Mutating an antibody Fv against an Achromobacter SPOR domain-containing protein

The target was a SPOR domain-containing protein from Achromobacter: ALALLEGRNAPASAPKPDTPKPAASKGNFVLQIAAYTTSEDAQSRRGKLHQAGVTNAFVEQATINGKQQYRLRVGPFPSREAAQAAQARLRTLGYDNGFIAVQ

The starting antibody Fv was: VH: EVQLQESGPGLAKPSQTLSLTCSVTGSSITSDYWNWIRKFPGNKLEYMGYISFSGSTYYNPSLKSQISITRDTSKNHYYLQLNSVTTEDTATYYCARSTPLLGNFGVWGTGTTVTVSS VL: DIVLTQSPASLPVSLGQRATISCRASKSVKLEKVNFLHWYQQKPGQPPKPLIYLASVADSGVPARFSGSGSGTDFTLNIHPVEEEDAATYYCQHSLDRPYTFGGGTKLEIK

Every structure and every mutation's effect was inferred from computer predictions, and none was measured.

The first mutant was H:Ser54Ala/H:Pro100Ala/H:Leu102Met/L:Leu31Gly (H: and L: mark the heavy and light chains, each numbered sequentially; target residues have no prefix). H:Pro100 had touched Asn56, H:Leu102 Ala82 and Ala85, and L:Leu31 Ala88, Arg89 and Thr92, while H:Ser54 had no regular partner. Predicted binding fell sharply, and the starting Fv remained the working design. No reliable pose emerged. Trimming nonpolar contacts may have hurt, but no single mutation could be blamed.

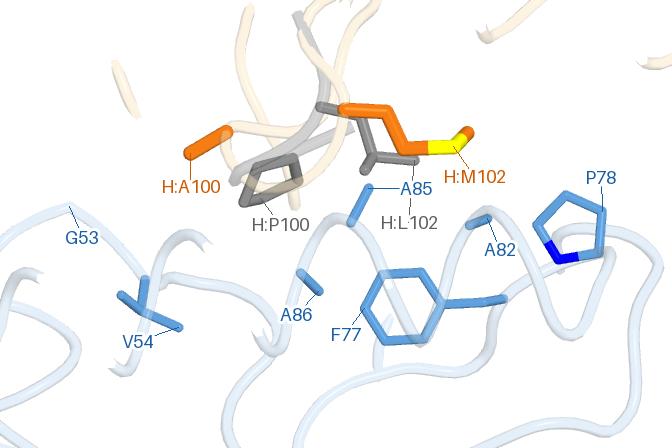
H:Leu102Met and H:Pro100Ala overlaid on the earlier pose near Phe77, Ala82 and Ala85, with old side chains gray, new ones orange and target residues blue. Throughout, dashed lines are the polar contacts of just the one model drawn; some don't hold up in repeat predictions, and the text doesn't count them.

L:Val34Glu replaced a CDR-L1 valine that rested on Ala85. The model predicted a much weaker interface, and valine stayed. The Fv could not be placed with confidence; perhaps glutamate reached too far to sit comfortably against the target helix.

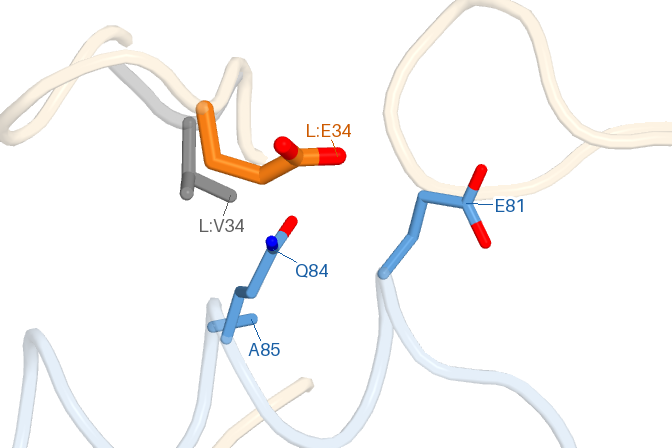
L:Val34Glu overlaid on the earlier pose, beside target Glu81, Gln84 and Ala85.

H:Thr99Val changed a CDR-H3 residue with no lasting target contact. It was predicted to roughly match the working design and was not kept. Valine found no partner either, suggesting that the threonine hydroxyl mattered little.

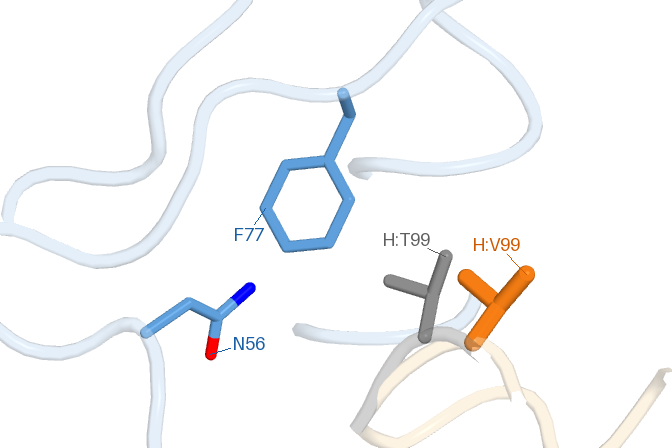
H:Thr99Val with target Asn56 and Phe77.

H:Leu101Phe enlarged a CDR-H3 leucine nestled among Val54, Ala86, Arg89 and Leu90. Expected binding was about the same, so leucine stayed. The ring preserved those contacts and a backbone hydrogen bond to Arg89, and also reached Val74 and Phe77. This largely hydrophobic pocket apparently accepted extra bulk without rewarding it.

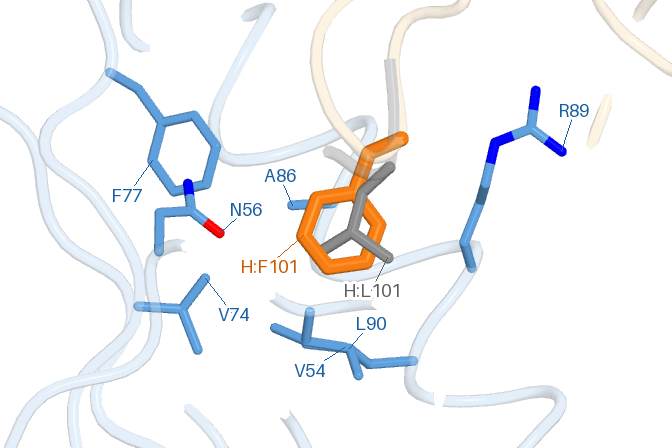
H:Leu101Phe among target Val54, Val74, Phe77 and Leu90.

H:Phe53Leu removed a CDR-H2 ring lying against His50 and Thr55. It made the modelled Fv stickier toward the target and entered the working design. Leucine touched only Thr55, so added contact did not explain the gain; a smaller aliphatic side chain may simply have fitted more easily.

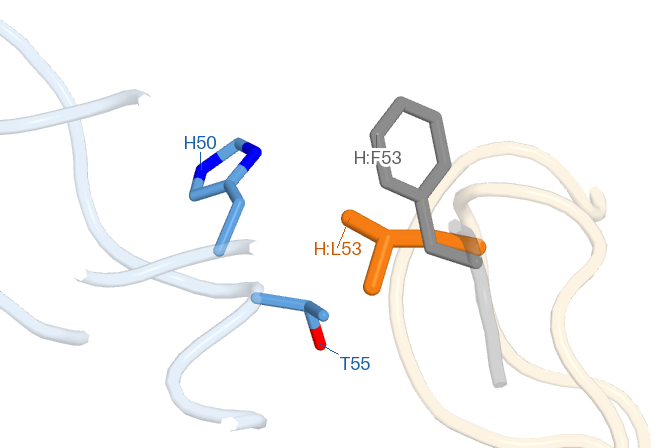
H:Phe53Leu with target His50 and Thr55.

H:Ser54Asn altered the neighboring serine, which made no consistent contact. Predicted binding moved in neither direction, and serine was retained. Asparagine only grazed His50, probably too lightly to matter.

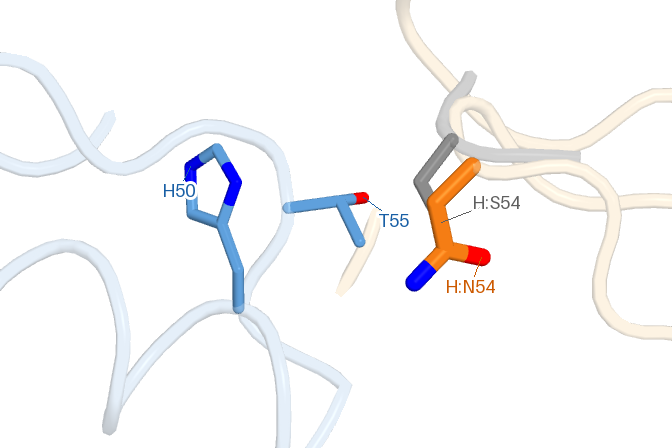
H:Ser54Asn with target His50 and Thr55.

Next came H:Thr99Leu/H:Leu101Phe/L:Glu32Phe/L:Phe36Ala. H:Thr99 by now touched Phe77, H:Leu101 filled its pocket, L:Glu32 met Ala88 and formed a salt bridge with Arg91, and L:Phe36 covered Ala85 and Arg89. The model indicated a greatly weakened interface, and the set was dropped. It gave no dependable pose. Since H:Leu101Phe alone had been tolerated, the removal of the salt-bridging acid and the light-chain ring were plausible causes.

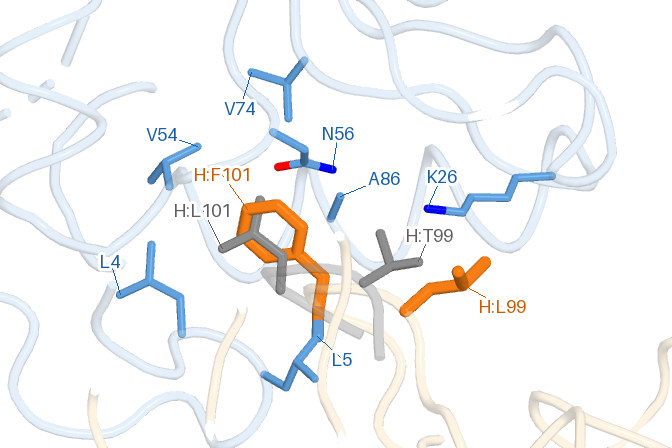
H:Leu101Phe and H:Thr99Leu with target Val54, Asn56, Val74 and Ala86.

In H:Ser54Asn/H:Ser98Pro/L:Val34Asp/L:Asp97Asn, only the valine had a steady target contact, with Ala85. The prediction improved on the working design, and all four mutations were carried forward. Aspartate still touched Ala85, suggesting that charge alone had not been the longer glutamate's problem. Elsewhere, H:Asp32 gained a hydrogen bond to Thr55 and H:Leu53 reached His50, while some contacts lapsed, including the H:Tyr33 bond to Gly53. Proline may have stiffened CDR-H3, but the credit could not be assigned.

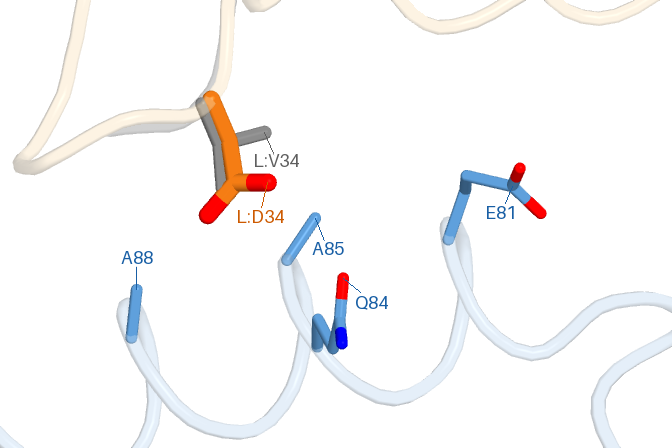
L:Val34Asp with target Glu81, Gln84, Ala85 and Ala88.

H:Arg97Met removed a positive charge at the base of CDR-H3, where arginine had no stable target contact. It was expected to strengthen binding and joined the working design. Methionine did not engage the target either, although H:Asp32 now leaned on Thr55. Any benefit was probably indirect, perhaps through loop shape.

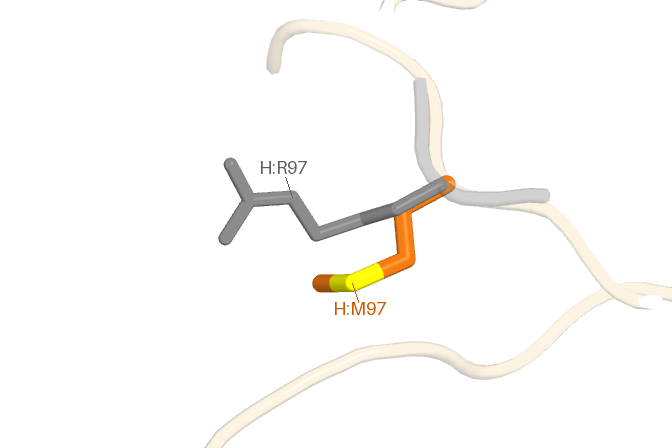
H:Arg97Met, with no target residue near enough to draw.

H:Asn54Gln lengthened a side chain that by then hydrogen-bonded to Gln51. The modelled Fv was about as sticky as before, and asparagine stayed. Glutamine rested against Gln51 without the hydrogen bond, which suggested that the bond contributed little.

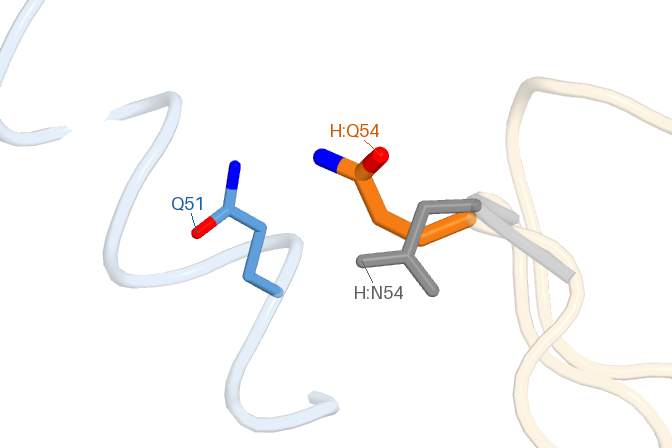
H:Asn54Gln with target Gln51.

H:Leu53His/L:Phe36Tyr/L:Leu54Ile/L:Val57Leu involved both chains. H:Leu53 had touched His50, L:Phe36 Ala85 and Arg89, L:Leu54 Ala85, and L:Val57 Glu81. Predicted binding dropped steeply, and none was kept. The Fv shifted, bringing the histidine to target Asn97 and Gly98, the tyrosine to Leu2, and the new CDR-L2 residues toward Ala52. Even conservative changes, taken together, may have spoiled the fit against the helix.

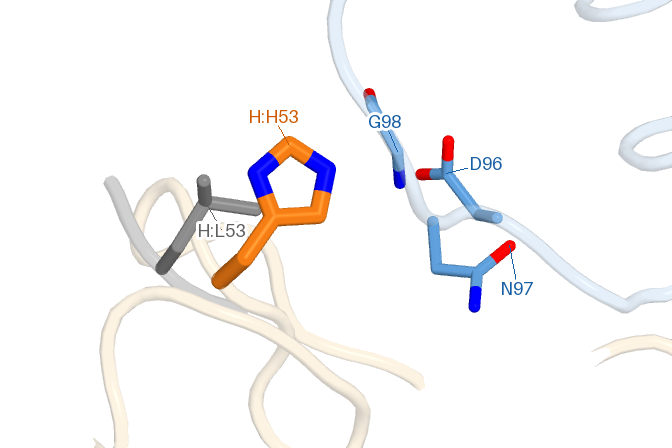
H:Leu53His near target Asp96, Asn97 and Gly98, with the old Fv overlaid on the new pose.

H:Leu102Tyr replaced a CDR-H3 leucine seated against Phe77, Ala82, Ala85 and Ala86. The model predicted a far weaker interface, so leucine remained. Tyrosine met Ala52 and Val54 in a displaced pose, and light-chain contacts with Ser79, Glu81 and Ala85 were lost. The alanine-lined patch probably could not house a large ring with a polar tip.

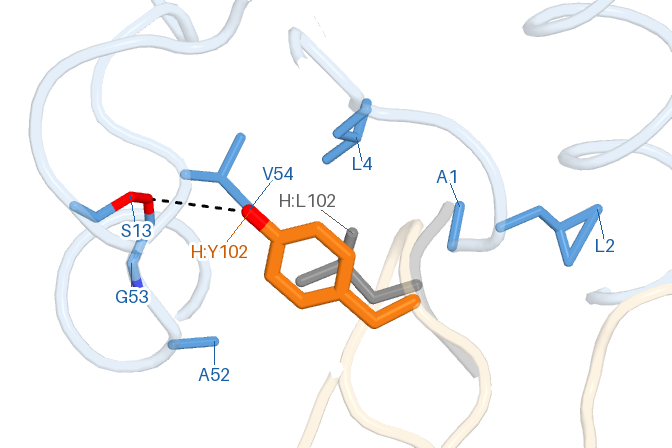
H:Leu102Tyr near target Ala52, Gly53 and Val54, with the old Fv overlaid on the new pose.

H:Leu53Arg put a long, charged side chain where leucine touched His50. The prediction was a step back from the working design, and arginine was rejected. It lay against His50 and hydrogen-bonded to its backbone, but H:Tyr33 lost a hydrogen bond it had acquired to the Gln51 backbone. The new bond may have come at that neighbor's expense.

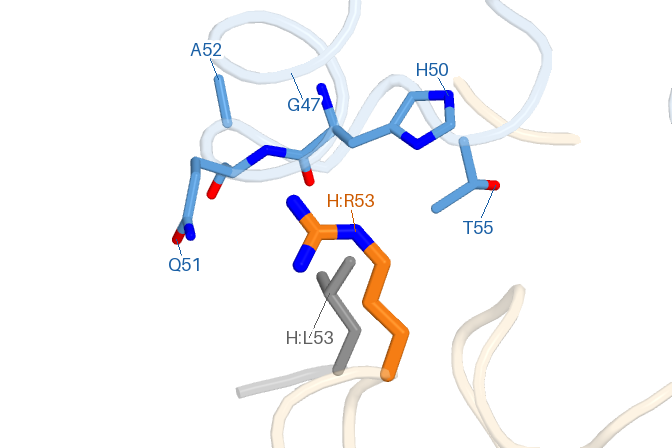
H:Leu53Arg with target His50, Gln51 and Thr55.

H:Leu53Phe/H:Asn104Leu/L:Asp34Val/L:Arg98Leu restored two starting residues, at positions touching His50 and Ala85, and changed two CDR3 residues without regular partners. Binding was expected to weaken, and the working design stood. Phenylalanine touched His50 and Thr55, and valine Ala85, but the H:Tyr33 bond to Gln51 vanished, as did packing of H:Asp32 on Thr55 and H:Leu102 on Ala86. This fitted a penalty for bulk at H:53 without isolating it.

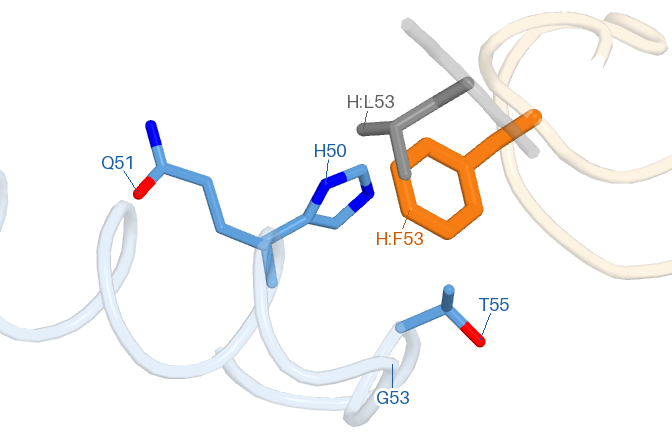
H:Leu53Phe with target His50, Gln51, Gly53 and Thr55.

H:Leu101Asn/H:Leu102Asp/L:Tyr53Val/L:Leu54Thr changed both CDR-H3 leucines around Ala86, a framework tyrosine that touched Pro78 and Ala82 and hydrogen-bonded to Ser79, and the CDR-L2 leucine on Ala85. The modelled Fv became far less sticky, and the mutant was discarded. No trustworthy pose was found. Burying an amide and an acid against nonpolar residues is costly and probably contributed.

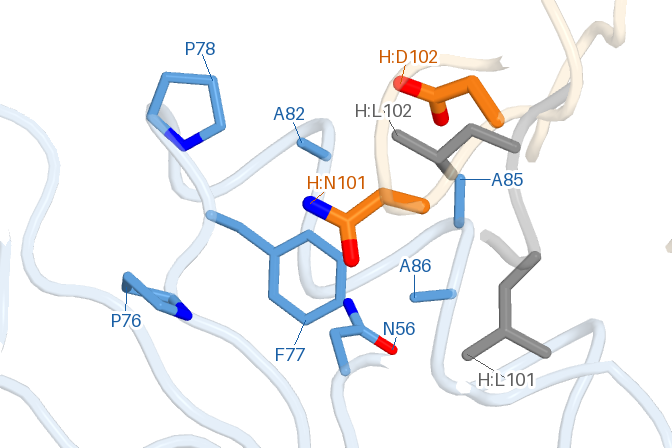
H:Leu101Asn and H:Leu102Asp overlaid on the earlier pose, near target Phe77, Ala82, Ala85 and Ala86.

In H:Tyr33Asn/H:Leu101Phe/L:Glu32Asp/L:Lys33Phe, the CDR-H1 tyrosine had bonded to the Gln51 and Gly53 backbones and covered Gly53 and Thr55. The leucine had occupied its pocket, the glutamate had met Ala88 and Arg91, and the lysine had no steady partner. Predicted binding declined greatly, and the set was left behind. Asparagine merely brushed Thr55, aspartate kept the Arg91 salt bridge but lost Ala88, and L:Phe33 found no partner. H:Phe101 filled the pocket, while H:Leu102 left Ala85 and Ala86. Losing the tyrosine was a likely, though unproven, cause.

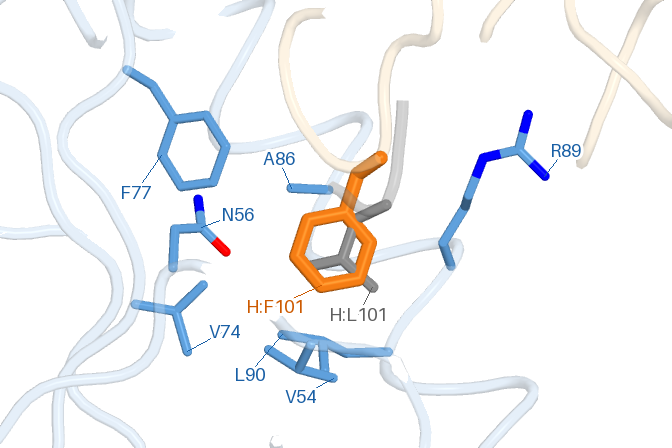
H:Leu101Phe with target Val54, Phe77, Ala86 and Arg89.

H:Leu53Tyr placed a ring at the position touching His50. The model indicated a weaker interface, and leucine stayed. Tyrosine touched His50 and Thr55 and bonded to the His50 backbone, yet H:Tyr33 again lost its bond to Gln51 and H:Asp32 its packing on Thr55. Larger residues here seemed to disturb CDR-H1.

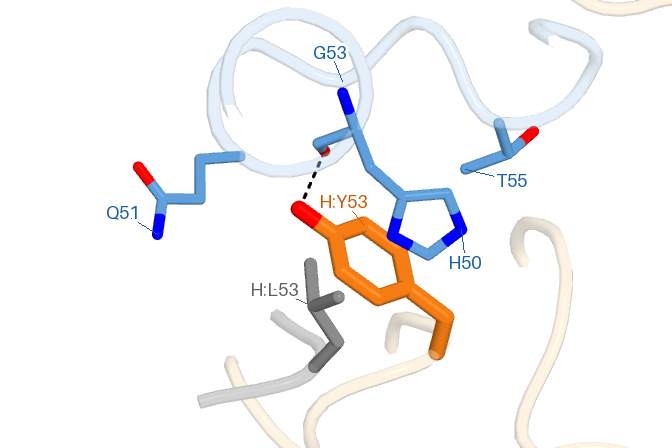
H:Leu53Tyr with target His50, Gln51, Gly53 and Thr55.

L:Leu54Ser exchanged the CDR-L2 leucine on Ala85 for a small polar residue. The prediction fell far below the working design, which was retained. The pose changed, with serine just skimming Ala52 and H:Leu102 losing Ala86. Leucine's nonpolar cover over Ala85 had probably helped hold the Fv in place.

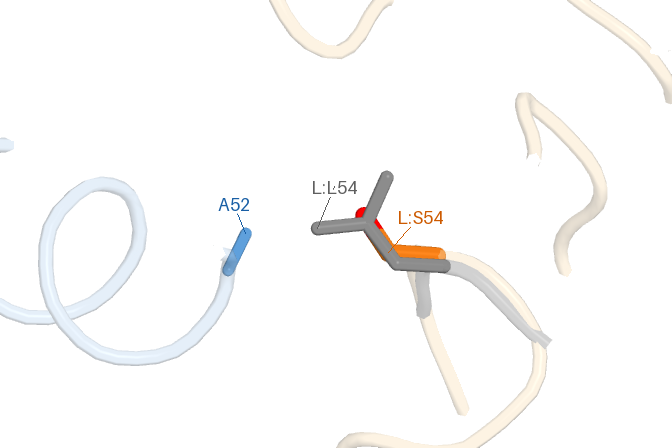
L:Leu54Ser near target Ala52, with the old Fv overlaid on the new pose.

The best design carried H:Phe53Leu/H:Ser54Asn/H:Arg97Met/H:Ser98Pro/L:Val34Asp/L:Asp97Asn. It had a confidently modelled interface and was predicted to bind far better than the start. Its sequence was: VH: EVQLQESGPGLAKPSQTLSLTCSVTGSSITSDYWNWIRKFPGNKLEYMGYISLNGSTYYNPSLKSQISITRDTSKNHYYLQLNSVTTEDTATYYCAMPTPLLGNFGVWGTGTTVTVSS VL: DIVLTQSPASLPVSLGQRATISCRASKSVKLEKDNFLHWYQQKPGQPPKPLIYLASVADSGVPARFSGSGSGTDFTLNIHPVEEEDAATYYCQHSLNRPYTFGGGTKLEIK

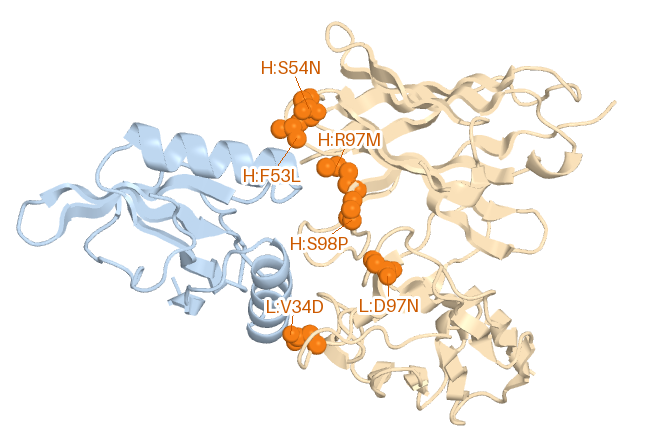
The final complex, with the target pale blue, the Fv pale orange and side chains that differ from the start as orange spheres.

Overall, the predictions favored close nonpolar packing on the target's helical face of Ala82, Ala85 and Ala86 and in the adjoining pocket. That meant leucine at H:102 and L:54, and leucine or phenylalanine at H:101. Around this core, the favored designs kept L:Phe36 on Ala85 and Arg89, L:Tyr53 bonded to Ser79, L:Glu32 paired with Arg91, and H:Tyr33 against Gly53, although these were only changed in combination. Backbone hydrogen bonds from H:Leu101, L:Ser95 and L:Leu96 held Arg89.

The predicted gains lay outside that core: a compact leucine at H:53, methionine at H:97, and a group of mutations including proline at H:98 and aspartate at L:34. H:54 tolerated several neutral polar residues. The predictions argued against aromatic residues or arginine at H:53, tyrosine at H:102, serine at L:54, glutamate at L:34 and, less directly, polar replacements for the two CDR-H3 leucines.